An exposed strand beside a helix sets a binder two chemical tasks at once: pairing with backbone groups that would otherwise bond to water, and fitting side chains against a mixture of polar and nonpolar neighbours. Such a site occurs on a DUF4189 domain-containing protein from Martelella, approached here with a 68-residue minibinder. All structures and binding outcomes below are computed, and however plausible, they have not been measured.

Target sequence: MMKATLAALMMVLSASVASAADDWNALAIDDDTMTVGMAVDQPSKEAAEALAKSECLKEGAKGCGTVVSREGGCLALSRNASGSSLGYGMEDTIQETVAEALKQCADGGKYEGCTVHSNMCASN

Starting binder: GVYDNTVTLKQKGESMELDIKLIDEDGKEYKFTAESEDGKDFKVTDPDGNEYTLETLLKALNFAFNYV

The two are predicted to dock like this:
Amino acid sequence: MMKATLAALMMVLSASVASAADDWNALAIDDDTMTVGMAVDQPSKEAAEALAKSECLKEGAKGCGTVVSREGGCLALSRNASGSSLGYGMEDTIQETVAEALKQCADGGKYEGCTVHSNMCASN
Amino acid sequence: GVYDNTVTLKQKGESMELDIKLIDEDGKEYKFTAESEDGKDFKVTDPDGNEYTLETLLKALNFAFNYV
Repeated sequence: MMKATLAALMMVLSASVASAADDWNALAIDDDTMTVGMAVDQPSKEAAEALAKSECLKEGAKGCGTVVSREGGCLALSRNASGSSLGYGMEDTIQETVAEALKQCADGGKYEGCTVHSNMCASN
Repeated sequence: GVYDNTVTLKQKGESMELDIKLIDEDGKEYKFTAESEDGKDFKVTDPDGNEYTLETLLKALNFAFNYV
């Protein structure tokens, strides 16, 4: 009598909540040109990675085969002043993510002027 | 809290210099510097010119981000 109606309503509510949580972030990197595409707050791993790769290819790169992604957390990209080095971070906090990107880019001081300018954390 | 950031690392050998610019939700800018001769002790200068010694790059970043 009343339980069948509640079950249908709960299914609709569950679907609505799940579709509102867009937390996937991704990078796609072309190792030859150091071109990067980025995606943020996507509904799935596959969506984030596909968008990141699409954005990388739009910049004129042909490979974009290095793809990294995660659910939640933060994403940062660092480049040095000459553009000869690239680092990225994917950690739970922005501070950790920025530190990781900078360390990867600088590579023990081999590359100068590594900067993280803007970075992204999942909204949820 | 921090709304936006720009962090630049200048490293030569073991010597490091960070320029940290943080922007809060109201658009207020906070500038820090952090310097180390050997990567083990960082002298951090806050927006008011006060100096602190912190043991690692990550601790210097944590200090700045938590300041805001």

The binder's first strand runs along the target's strand at G113 to H117, while the binder's helix lies against the target helix spanning I94 to A106. Throughout, residues numbered above 90 belong to the target and the others to the binder. Each candidate is made from the best design so far and compared with it.

## Candidate 1: Q11R

The binder's Q11 rests against G109 in a target loop. Replacing it with arginine is predicted to be deleterious, and the edit is dropped. No reliable binding arrangement emerges, so it is only a guess that this long, charged side chain suits the loop poorly.

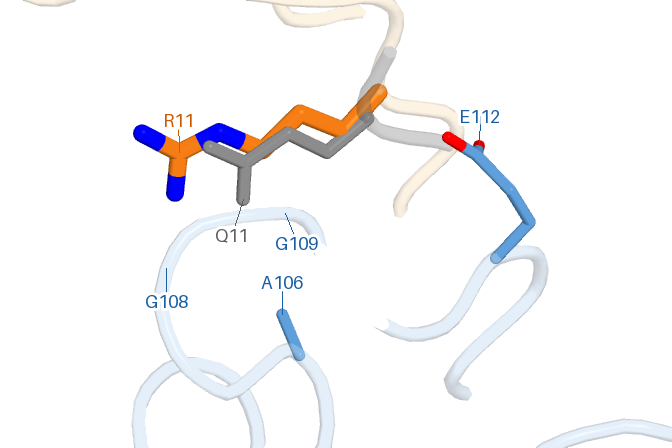
Q11R near target A106, G108, G109 and E112, with the old side chain gray, the new one orange and target residues blue. Here and below, any dashes link polar atoms that lie close in one sampled model; only those that persist from model to model count as bonds in the text.

## Candidate 2: L9Y

L9, on the binder's strand, touches the target's L102 and pairs its backbone with G113 and C114. With tyrosine here, the modelled interface deteriorates. The binder's placement becomes uncertain, perhaps because a rigid ring fits less well than leucine between the target's strand and helix.

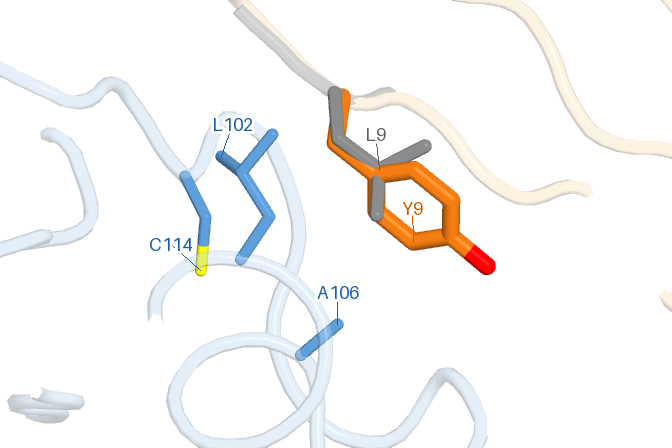
L9Y beside target L102, A106 and C114.

## Candidate 3: K10H

The neighbouring K10 only grazes the target's G113. Histidine is predicted to be highly beneficial and is carried forward. H10 both lies against the target's E112 and hydrogen-bonds to it. A compact ring probably holds its polar group toward the glutamate more firmly than a flexible lysine can.

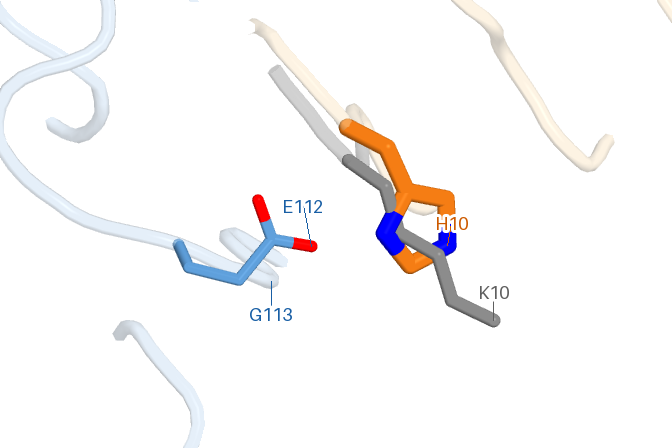
K10H with target E112 and G113.

## Candidate 4: Q11S

Q11 now contacts both G108 and G109 of the target. When it is shortened to serine, the modelled interface deteriorates sharply. S11 merely brushes G109 and E112, and H10 loses its hold on E112. Serine seems too small to support this end of the strand against the loop.

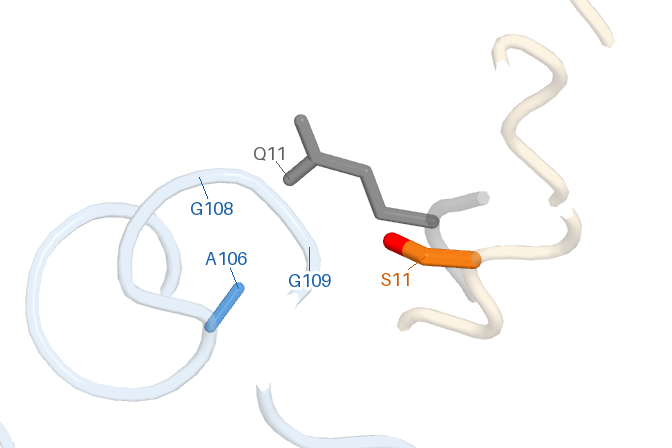
Q11S near target A106, G108 and G109.

## Candidate 5: L61E

In the binder's helix, L61 sits against the target's A99. Glutamate is predicted to be strongly deleterious, so leucine stays. The complex has no dependable arrangement to inspect, but a carboxylate facing alanine would plausibly give up water without gaining a polar partner.

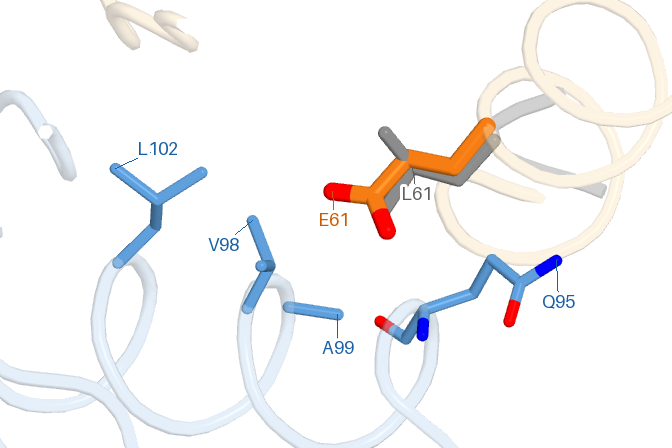
L61E facing target Q95, V98, A99 and L102.

## Candidate 6: H10R

H10 leans on the target's E112 and hydrogen-bonds to it. Arginine makes the modelled interface deteriorate markedly and is discarded. R10 only skims G113, although the binder's T8 gains contact with T115. Opposite charge alone is apparently not enough, since arginine, like the original lysine, fails to engage the glutamate.

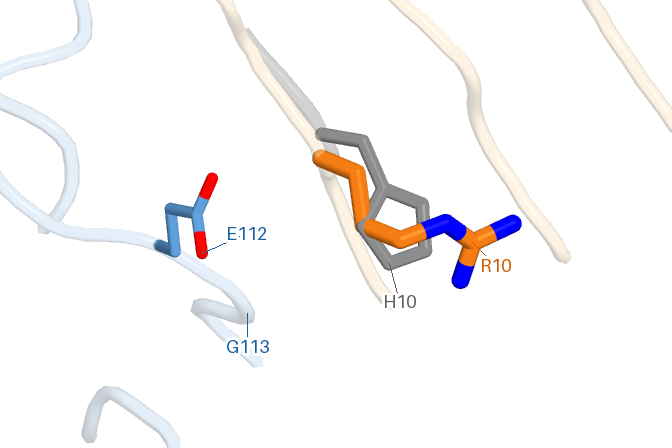
H10R with target E112 and G113.

## Candidate 7: V7I

The binder's V7 touches the target's V98 and L102 and pairs its backbone with V116. Isoleucine is predicted to be beneficial and joins H10 in the best design so far. I7 keeps V98 and the backbone pairing but loses L102, while the binder's D4 gains a hydrogen bond to S118. The larger branched side chain may seat the strand differently, though the contacts do not clearly explain the gain.

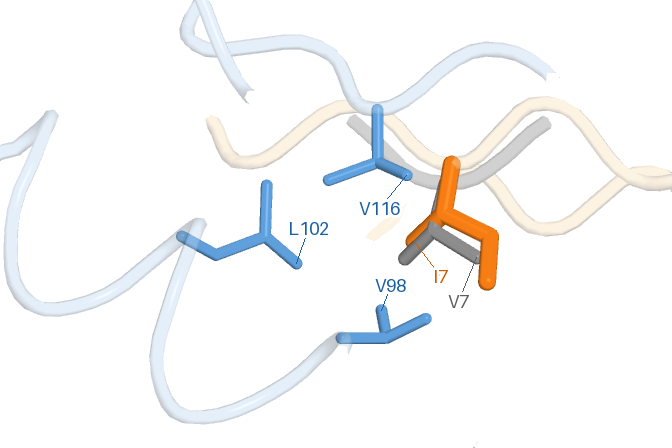
V7I among target V98, L102 and V116.

## Candidate 8: H10R

Arginine again replaces the H10 that bonds to the target's E112, now with I7 present. The predicted effect is severely deleterious. R10 has only a glancing contact with G113, and a new contact between I7 and L102 does not compensate. The repetition supports the loss of the E112 interaction as the cause.

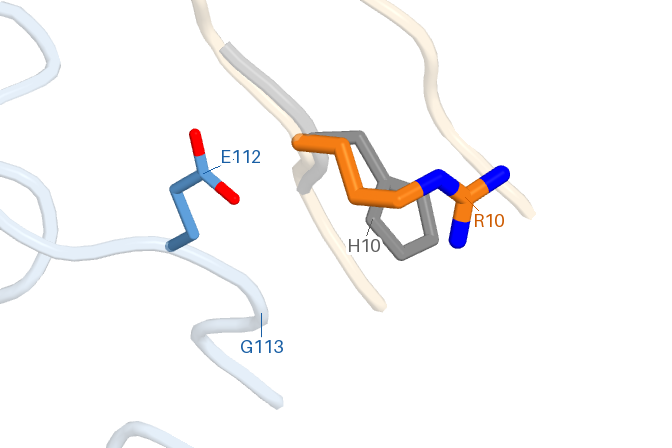
H10R in the I7 design, with target E112 and G113.

## Candidate 9: L61N

Asparagine, polar but uncharged, replaces L61 opposite the target's A99. The modelled interface deteriorates greatly. N61 makes no lasting contact and the binder shifts, losing the hydrogen bonds from D4 to S118, N5 to N119 and L9 to G113. Its T6, M16 and F42 instead settle against T115, L102 and A99, respectively. Taken with glutamate, this suggests that a nonpolar residue here keeps the binder in place.

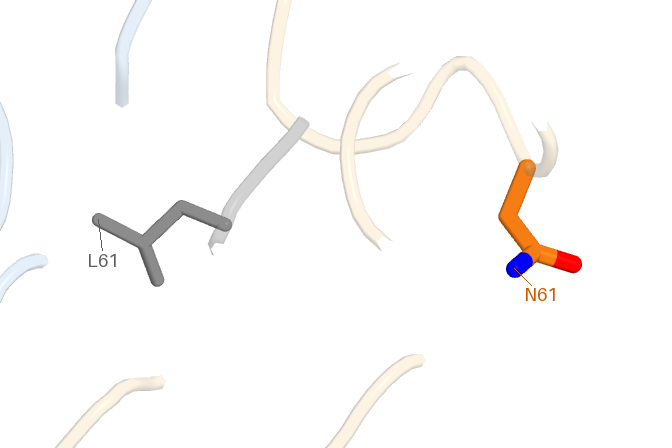
L61N with the old binder laid onto the new pose, where no target residue is near enough to draw.

## Candidate 10: Q11L

Leucine takes the place of Q11 against the target's G108 and G109. The edit is predicted to be neutral and is not kept. L11 retains G109, and its backbone hydrogen-bonds to E112. Given the serine and arginine results, a medium-sized, uncharged side chain may matter more than glutamine's amide.

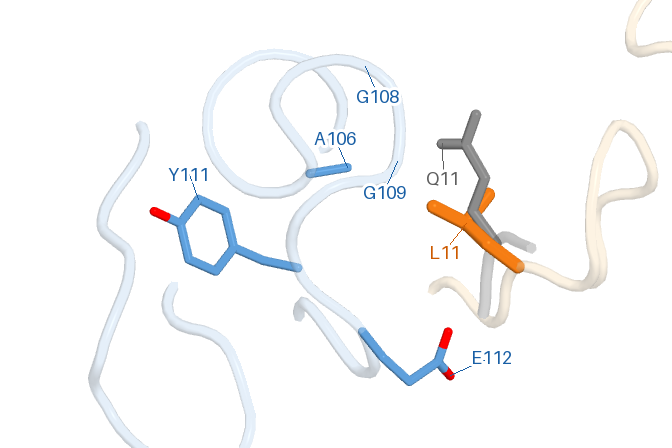
Q11L near target A106, G108, G109, Y111 and E112.

## Candidate 11: T6Y

In the best design so far, T6 lightly brushes the target's T115, V116 and H117. Tyrosine is predicted to be deleterious. Y6 rests on T115, but the hydrogen bonds from D4 to S118 and L9 to G113 disappear. The bulky ring may gain its local contact by disturbing the strand on either side.

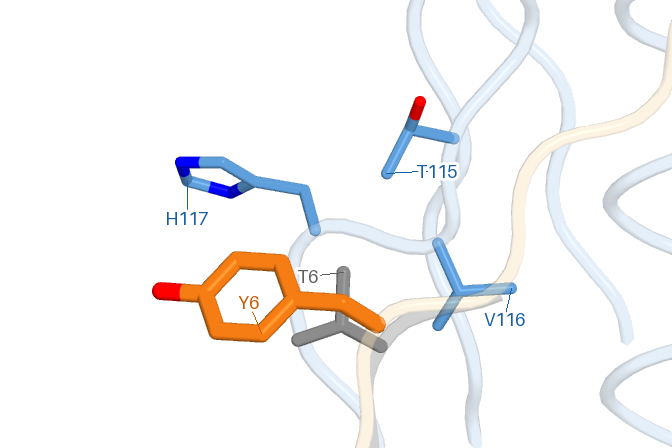
T6Y over target T115, V116 and H117.

## Candidate 12: L9R

Arginine is substituted for L9, which meets the target's L102 and pairs with G113 and C114. A large deterioration of the modelled interface follows. R9 keeps the backbone pairing but trades L102 for A106, while Q11 leaves G108 and forms a backbone hydrogen bond to E112. Placing a charge in nonpolar surroundings near the target's K103 is probably costly.

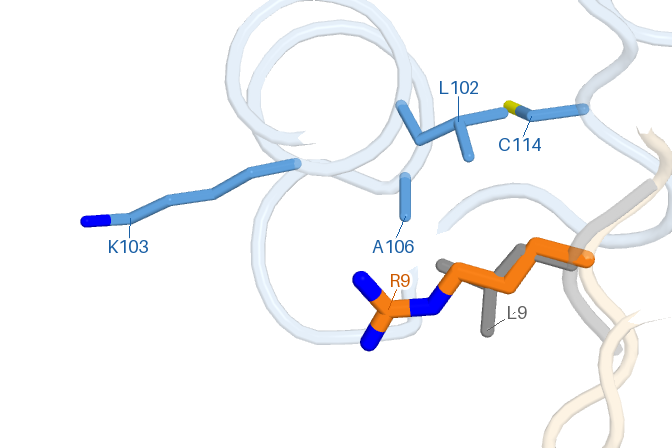
L9R near target L102, K103, A106 and C114.

## Candidate 13: H10W

Tryptophan offers a larger ring in place of H10, the partner of the target's E112. This edit is predicted to be deleterious, and histidine remains. W10 lies against E112 and G113, and I7 touches L102, but the hydrogen bond to E112 is gone. Surface contact seemingly cannot replace a well-aimed polar group.

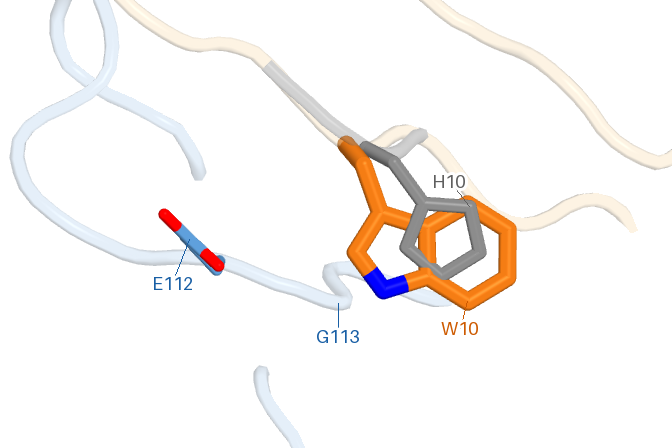
H10W with target E112 and G113.

## Candidate 14: L9F

Phenylalanine supplies a wholly nonpolar ring where L9 contacts the target's L102, G113 and C114. The modelled interface deteriorates. F9 touches L102 and A106 and still pairs with C114, but not with G113. The binder's D4 also loses its bond to S118, although Q11 gains one to the G109 backbone. As with tyrosine, the ring appears too bulky for close strand pairing.

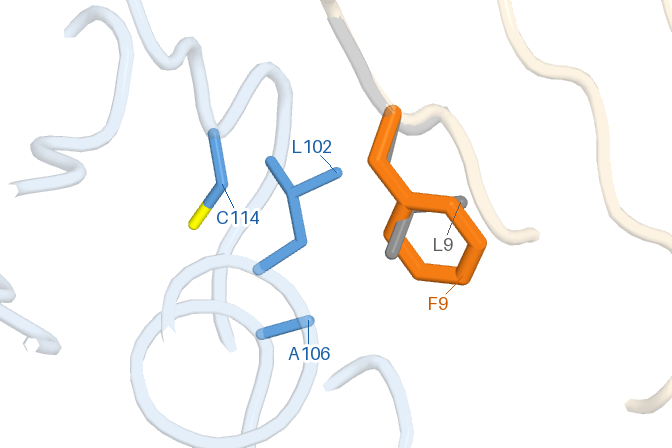
L9F beside target L102, A106 and C114.

## Candidate 15: D4L

Near the start of the binder's strand, D4 hydrogen-bonds to the target's S118. Leucine is predicted to be neutral, and aspartate is retained. L4 has no persistent target contact, which suggests that this peripheral bond contributes little, perhaps because water serves as an equally good partner.

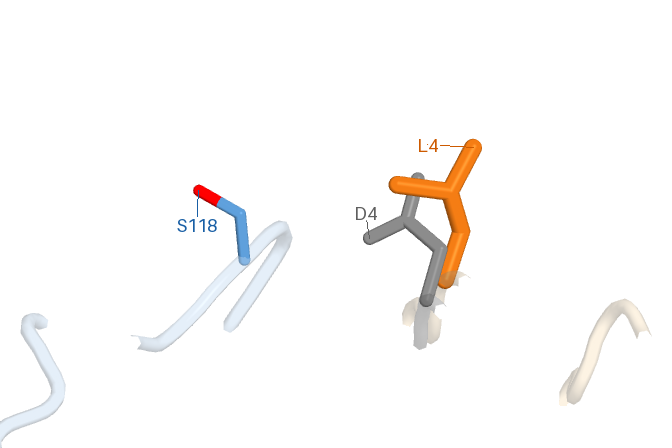
D4L near target S118.

## Candidate 16: N5F

The binder's N5 hydrogen-bonds to the target's N119. With phenylalanine the modelled interface improves, and the edit is carried forward. F5 nestles against I94, V98, V116, S118 and N119 and pairs its backbone with S118, while T6 hydrogen-bonds to H117. The ring probably covers a nonpolar patch that asparagine left open, helping to extend the strand pairing.

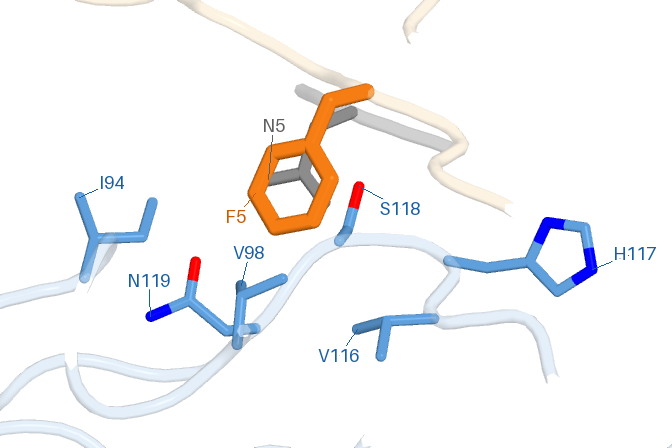
N5F among target I94, V98, V116, H117, S118 and N119.

## Candidate 17: F65Q

F65, in the binder's helix, lies against the target's I94 and Q95. Glutamine is predicted to be deleterious and is set aside. Q65 and the binder's N62 both hydrogen-bond to Q95, but the I94 contact is lost, as is that between the binder's L57 and K103. The new polar bonds apparently do not repay the lost nonpolar cover.

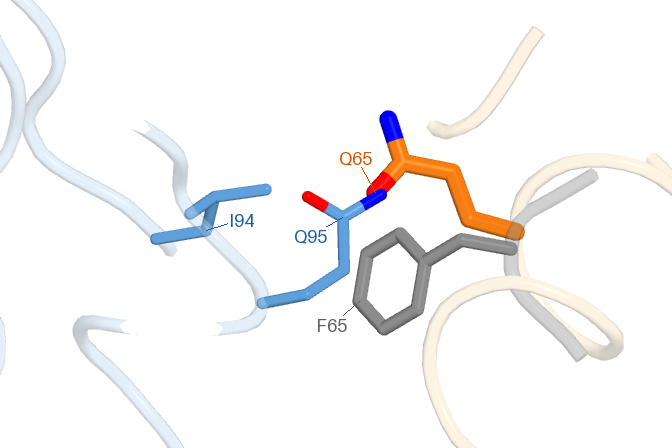
F65Q with target I94 and Q95.

## Candidate 18: L58V

On the same binder helix, L58 contacts the target's Q95 and E96. The predicted effect of valine is neutral, so the design keeps leucine. V58 touches only E96, while L61 gains contact with V98. A small adjustment between the helices may offset the shorter side chain.

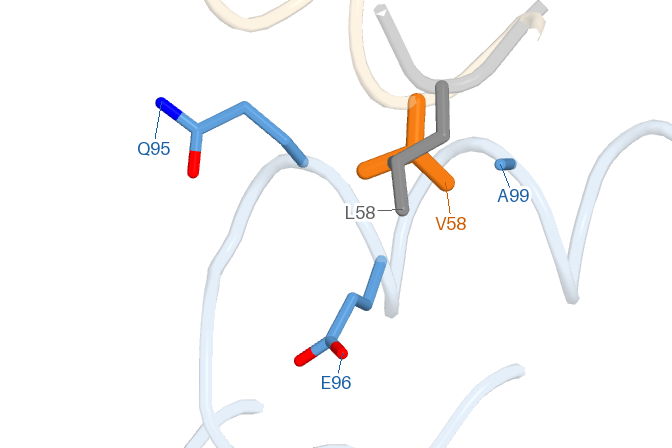
L58V near target Q95, E96 and A99.

## Candidate 19: D4N

Asparagine removes the charge of D4, the binder residue bonded to the target's S118. The modelled interface is essentially unchanged, and the edit is not adopted. N4 preserves the hydrogen bond. Together with the leucine result, this implies that neither the charge nor the bond is critical.

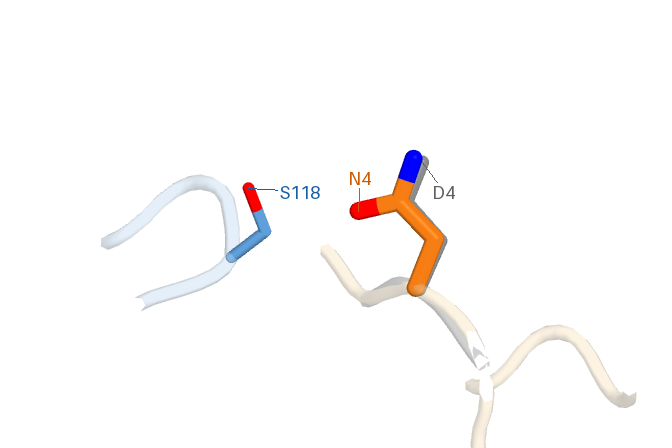
D4N near target S118.

## What the target asks of a binder

The best design overall combines N5F/V7I/K10H. Its interface is modelled with confidence and is predicted to be much better than that of the starting design.

Final binder: GVYDFTITLHQKGESMELDIKLIDEDGKEYKFTAESEDGKDFKVTDPDGNEYTLETLLKALNFAFNYV

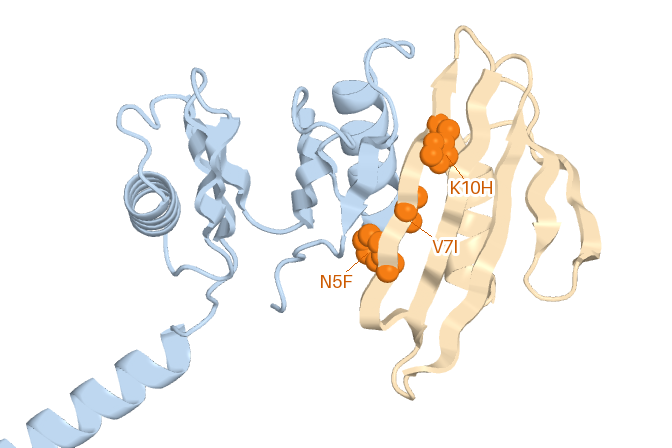
The final complex, with the target pale blue, the binder pale orange and side chains that differ from the start as orange spheres.

The predictions favor a binder strand that pairs through positions 5, 7 and 9 with the target's backbone from G113 to S118. Each needs a nonpolar side chain of suitable size: phenylalanine at 5 to cover I94, V98 and V116, isoleucine in preference to valine at 7, and leucine at 9 against L102. On the strand's other face, they favor threonine at 6 beside H117 and histidine at 10, hydrogen-bonded to E112. Position 11 suits a medium-sized, uncharged residue against the glycine loop.

In the binder's helix, the predictions favor leucine at 61 against A99 and phenylalanine at 65 against I94 and Q95. Positions 4 and 58 tolerate the substitutions tried. They disfavor polar replacements at 61 and 65, aromatic rings or arginine at 9, tyrosine at 6, lysine, arginine or tryptophan at 10, and serine or arginine at 11. Added bulk appears useful where it covers nonpolar target surface while leaving the strand pairing intact.